The target is a DNA-binding MarR family transcriptional regulator from Rhizobiaceae.

Target sequence: MLVAMSSDDDEKTGPSAFARIGAAMGRMRIMTGRRYIGRLAISRVGAGLELSHLDVLSLVRRLGLEQEVTVGAVAEQLRIDHSRASRIVTDLVKRGVVRRAASQEDGRRTIVTLTEDGMQLLARVNGVKEEVLAKVLGDWSQEDMAAFATLYTRFIEGLEAQARDFDAENAGK

Starting binder: SLTEEQIRRARYLLKVLKSIKPEDLSDPEAKRIRRELIREAKAMLKNGDASDETWRKLAKALRTLVDSHDFFG

Here is the predicted structure of the unmutated complex.
Amino acid sequence: MLVAMSSDDDEKTGPSAFARIGAAMGRMRIMTGRRYIGRLAISRVGAGLELSHLDVLSLVRRLGLEQEVTVGAVAEQLRIDHSRASRIVTDLVKRGVVRRAASQEDGRRTIVTLTEDGMQLLARVNGVKEEVLAKVLGDWSQEDMAAFATLYTRFIEGLEAQARDFDAENAGK
Amino acid sequence: SLTEEQIRRARYLLKVLKSIKPEDLSDPEAKRIRRELIREAKAMLKNGDASDETWRKLAKALRTLVDSHDFFG
Repeated sequence: MLVAMSSDDDEKTGPSAFARIGAAMGRMRIMTGRRYIGRLAISRVGAGLELSHLDVLSLVRRLGLEQEVTVGAVAEQLRIDHSRASRIVTDLVKRGVVRRAASQEDGRRTIVTLTEDGMQLLARVNGVKEEVLAKVLGDWSQEDMAAFATLYTRFIEGLEAQARDFDAENAGK
Repeated sequence: SLTEEQIRRARYLLKVLKSIKPEDLSDPEAKRIRRELIREAKAMLKNGDASDETWRKLAKALRTLVDSHDFFG
């Protein structure tokens, strides 16, 4: 009698799909807020890197695909003040992974770009992240992976649409 | 013909693409896209000619590749 009492309640009552999705989102928020994968990548790559270094390196590479990158653009995108962005960039320059140069568009303006060492460092960090994802998905069937990719993408697009609606409501002020 | 800005950006795109090692891409399609983008960027630089449409397609495809490679912070 003592052993059997909980089985019936557990089997008859489980959270709905809607509730399970909400709980998974909460767990994901904690995981991403703790920056676990980024911290793991930094630990494996070494050299005393911090998450702020990774964020700036990634941003400089990504923004550079569209335009020349200034410290001001880095500060704006990371939502930090210019002086903090400048200090992080200065440290990255000292580490040899970022360099400053004069803008080709406006020679009075200073831009930042990744050095060859900086690109290699970021590639190693991203390689660790790829490894983690591959292990998480390693025993998934092709059908499950395809279904998750479709449904997860649709879910994220729905969230982005809600975010755009929120921004549109507040842009009117 | 390519402007100086377009040449500089094409060289940057090529440098970024080459820095992404194929063995660091888990998706075979991403490996194929990387190879094709490298070929396209080299062709643009060699021929000195690219339409705005071709340029936009190359930049968009590369941004997608970079974003898919950089997940979780």

All structures and effects on binding described here come from computational prediction, not from measurement at the bench.

The first variant is D24F+F71I, at two loop positions: D24 rests on the target's G127, and F71 on its K129 and L133. The modelled interaction gets much stronger, and this becomes the working design. F24 lies against target A123 and R124, while I71 keeps the old partners, adds target E130 and hydrogen-bonds to K129 through its backbone. Both plausibly fit this helical surface better, though their contributions cannot be separated.

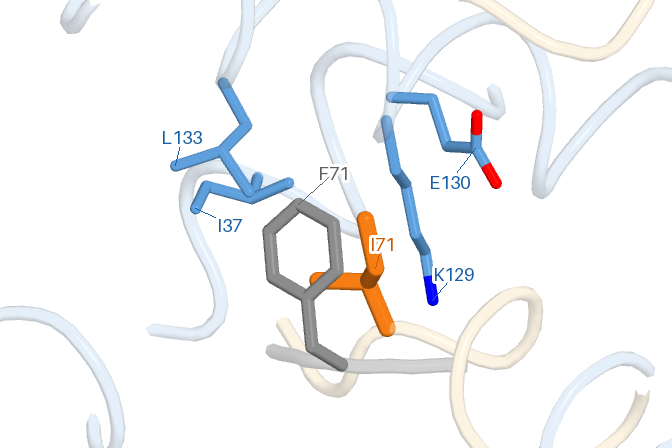
F71I, with the old side chain gray, the new one orange, and target I37, K129, E130 and L133 blue. In every panel, a dashed line is a polar contact in that particular model; the text goes by what most predictions agree on, which may be fewer bonds.

Y12N shrinks a helix 1 residue that covers target G64 and M119. The edit is predicted to be harmless, but brings no gain and is not kept. N12 only grazes G64, so the ring seems dispensable in this design.

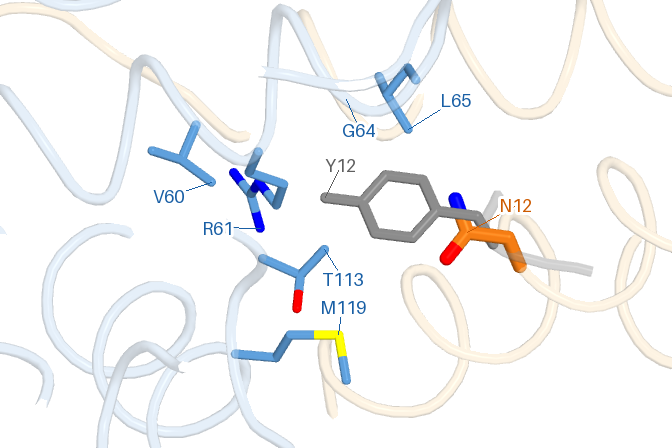
Y12N beside target R61, G64, L65 and M119.

In helix 3, H69Y replaces a histidine that sits against target N126 and E130 and hydrogen-bonds to the latter. This is predicted to be very harmful. Y69 retains only N126, suggesting that the longer ring cannot reproduce histidine's fit against the glutamate.

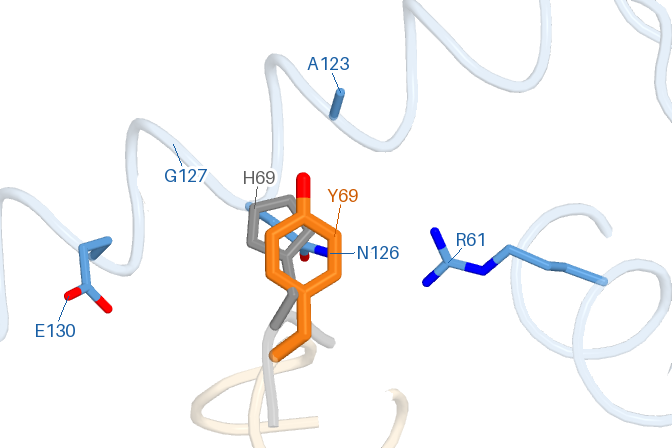
H69Y with target A123, N126, G127 and E130.

R9S+S26K alters R9, which leans on target L65 and E66, and S26, which touches target E130 and bonds to it through the backbone. The modelled interaction weakens sharply. The binder cannot be placed reliably, so there are no new contacts to interpret and either edit could be responsible.

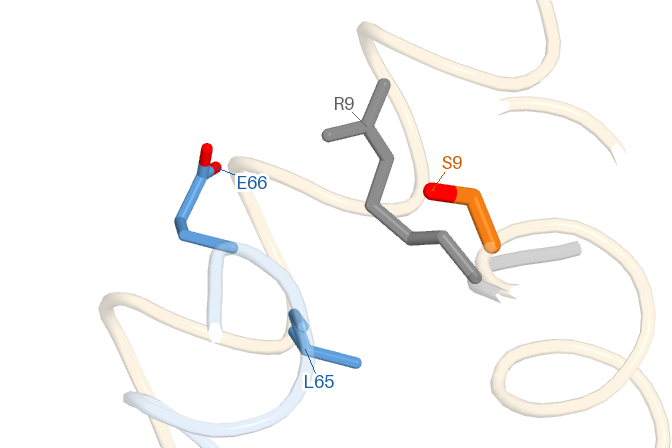
R9S, overlaid on the working design's pose, near target L65 and E66.

Y12Q+H69Q puts glutamine in place of both the tyrosine over target G64 and M119 and the histidine on target N126 and E130. The pair is predicted to do considerable harm. Q12 hardly reaches G64, and Q69 holds N126 but loses E130. That echoes H69Y, although Y12Q may contribute too.

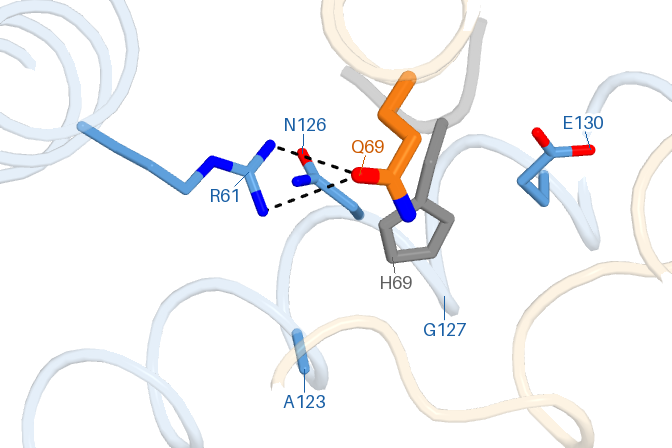
H69Q facing target A123, N126, G127 and E130.

Y12Q+I71V combines the same edit over target G64 and M119 with a shortening of I71, which contacts target K129, E130 and L133. The result is a far weaker modelled interaction, with no dependable binding geometry. Valine may be too short for that patch, but the glutamine could also be at fault.

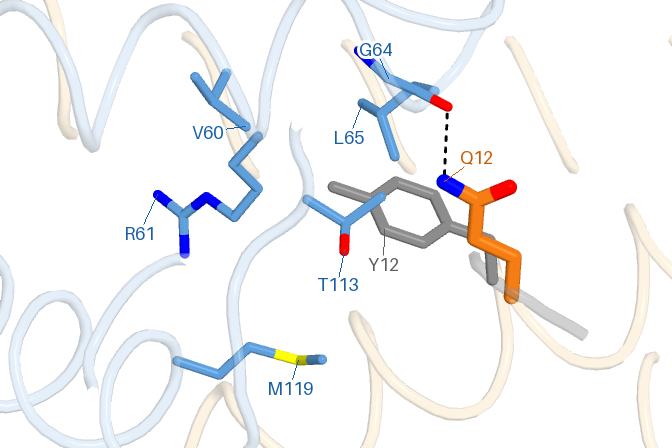
Y12Q near target R61, G64, L65 and M119.

I20S+H69F changes a loop isoleucine that skims target R61 and A123, along with the histidine bonded to target E130. Together they are predicted to be very harmful. F69 still meets target N126 and E130 and gains a backbone bond to K129, but its ring cannot hydrogen-bond to the glutamate, and binder I71 lets go of K129 and E130. The histidine's missing bond is a plausible common thread among its replacements, though I20S is not tested alone.

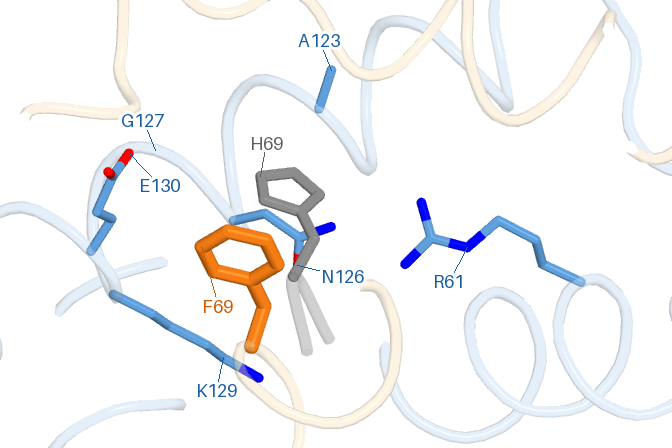
H69F among target N126, K129 and E130.

F24Y+L62V adds a hydroxyl to the ring on target A123 and R124, and trims a helix 3 leucine with no consistent target contact. The modelled interaction gets stronger, and both edits join the working design. Y24 extends to target G127, V62 meets target L65, and binder Y12 hydrogen-bonds to the backbone of target R61. Closer packing at either edited site could explain the gain.

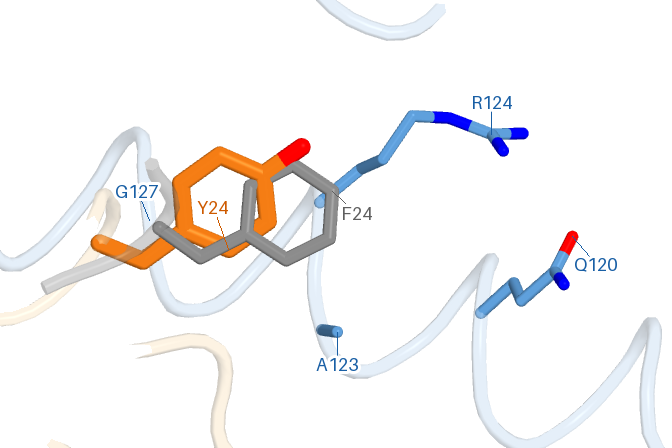
F24Y alongside target Q120, A123, R124 and G127.

D70Y puts a ring in the binder's tail, where the aspartate brushes target S58, R61 and N126. It is predicted to be harmful. Y70 settles on S58, but the backbone hydrogen bond between binder G73 and target G38 disappears, perhaps because the added bulk shifts the tail.

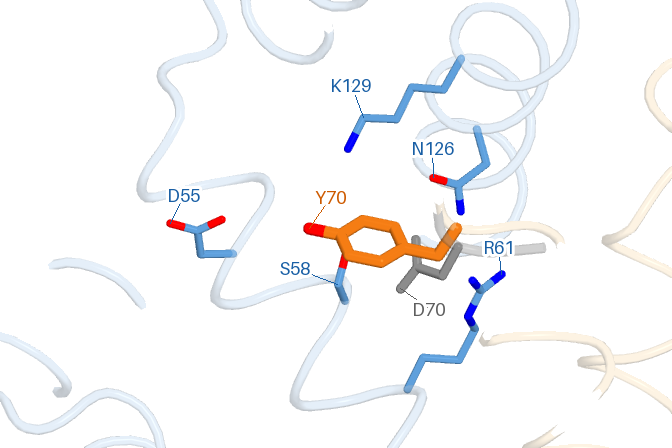
D70Y with target D55, S58, R61, N126 and K129.

Y12W+I71S enlarges Y12, now bonded to the target's R61 backbone and lying over G64, L65 and M119, and shrinks I71 on target K129, E130 and L133. The modelled interaction becomes much weaker. W12 stays well packed and bonds to the G64 backbone, whereas S71 makes no lasting contact. Losing the isoleucine's hydrophobic grip looks the likelier cause, though this variant alone cannot establish it.

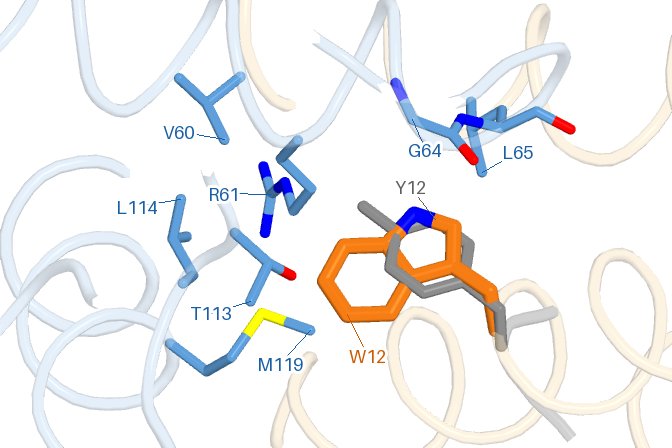
Y12W and target R61, G64, L65 and M119.

Y12Q+V16Y removes that same tyrosine and introduces another a helical turn along, where V16 nestles against target R61 and L65. The predicted harm is large, and no trustworthy arrangement of the complex emerges. Crowding at binder position 16 is conceivable, but Y12Q is also suspect, since every variant carrying it fares badly.

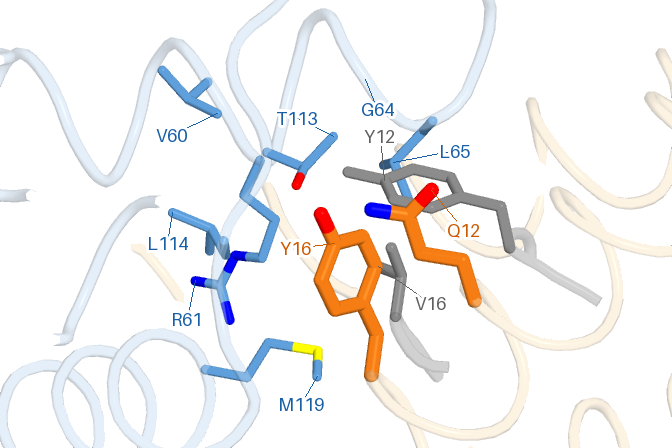
Y12Q+V16Y opposite target R61, G64, L65 and M119.

L13F enlarges a helix 1 leucine that only just reaches target L65. It is predicted to be very helpful and enters the working design. F13 presses against L65, probably because the ring fills space that leucine leaves open. Nearby, binder R8 gains a salt bridge to target E105, and binder R9 a hydrogen bond to the L65 backbone.

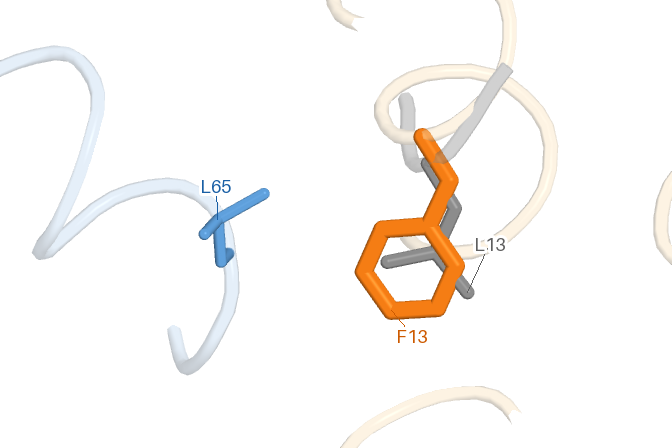
L13F next to target L65.

Y12W now comes alone, replacing the tyrosine that bonds to the target's R61 backbone and covers G64, L65 and M119. The modelled interaction is essentially unchanged, so tyrosine stays. W12 preserves those contacts and adds packing against target R61 and L114, to no evident benefit. This tolerance points to I71S as the problem in the earlier pair, albeit in a slightly different background.

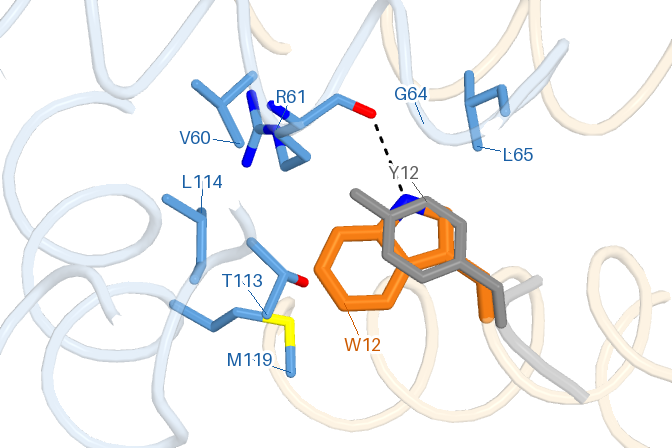
Y12W amid target R61, G64, L65, L114 and M119.

I20D places a charge where the isoleucine lightly touches target R61 and A123. The edit is predicted to be harmless, with no advantage, and is left out. D20 forms a salt bridge with R61, whose value may be offset by the cost of stripping water from the charges.

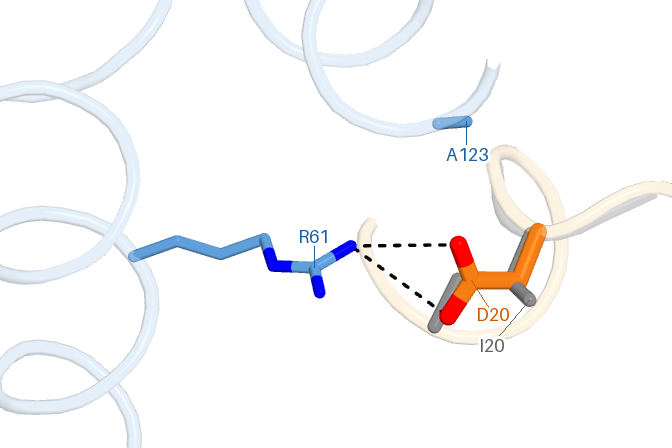
I20D with target R61 and A123.

L25M swaps a loop residue in glancing contact with target E130. The modelled interaction holds about level, and leucine remains. M25 is just as marginal, as might be expected for a similar side chain at the rim of the interface. Binder H69 loses its hydrogen bond to E130 here without penalty, so that bond alone is unlikely to explain the preference for histidine.

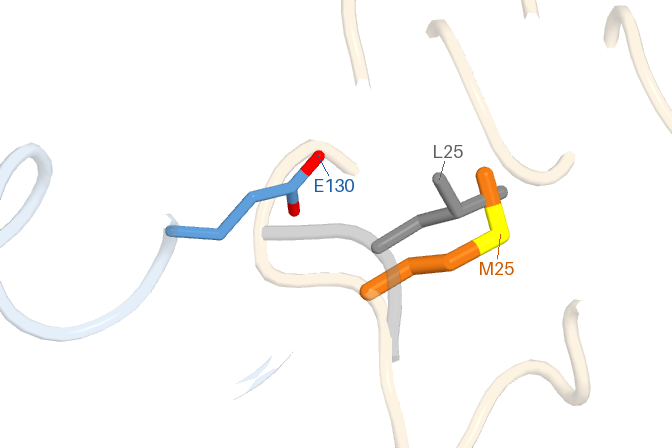
L25M beside target E130.

F13W widens the ring resting on target L65. Predicted binding is about the same, so the working design keeps phenylalanine. W13 stays on L65 and hydrogen-bonds to its backbone, while binder R9 loses its own bond there and binder R8 its salt bridge to target E105. These gains and losses may cancel.

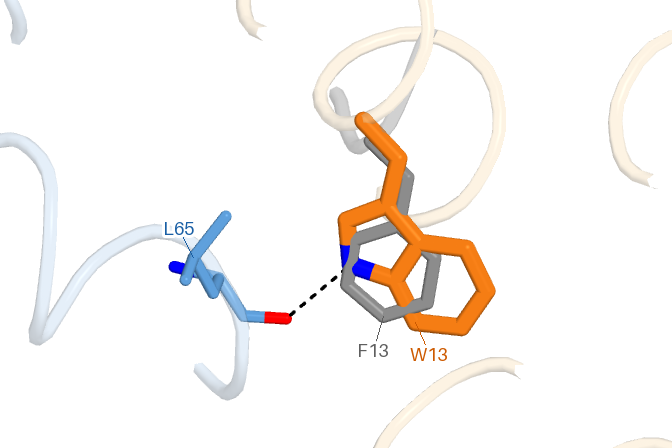
F13W against target L65.

The best design overall carries L13F+D24Y+L62V+F71I relative to the start, with a much stronger modelled interaction and a confidently predicted interface.

Final binder: SLTEEQIRRARYFLKVLKSIKPEYLSDPEAKRIRRELIREAKAMLKNGDASDETWRKLAKAVRTLVDSHDIFG

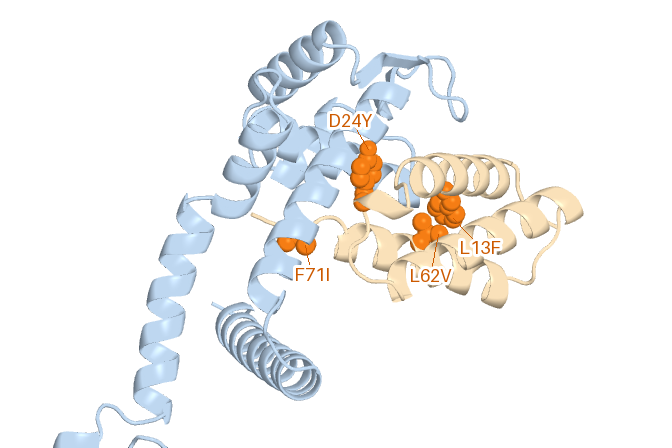
The final complex, with the target pale blue, the binder pale orange, and side chains that differ from the start as orange spheres.

The predictions favor a binder that covers two helical patches on this target. Around target L65 and M119, the clearest preference is for an aromatic residue at binder position 13, either phenylalanine or tryptophan. Binder V16 and V66 add hydrophobic contact, and position 12 accepts tyrosine, tryptophan or, in an earlier background, asparagine. Arginines border this patch, with binder R8 paired to target E105, and binder R9 and R63 to target E66.

Along the target surface from A123 to L133, the favored combination is an aromatic at binder position 24, serine at 26, histidine at 69 and isoleucine at 71, although only position 69 is probed on its own. Beyond these, the backbone of binder G73 fastens the tail to target R35 and G38.

The models argue against replacing binder H69 or putting a bulky ring at position 70. With less certainty, because these edits come only in pairs, they also discourage shrinking I71 and making R9S, S26K, Y12Q or V16Y. An added salt bridge or hydrogen bond, as with I20D or F13W, does not by itself promise stronger predicted binding.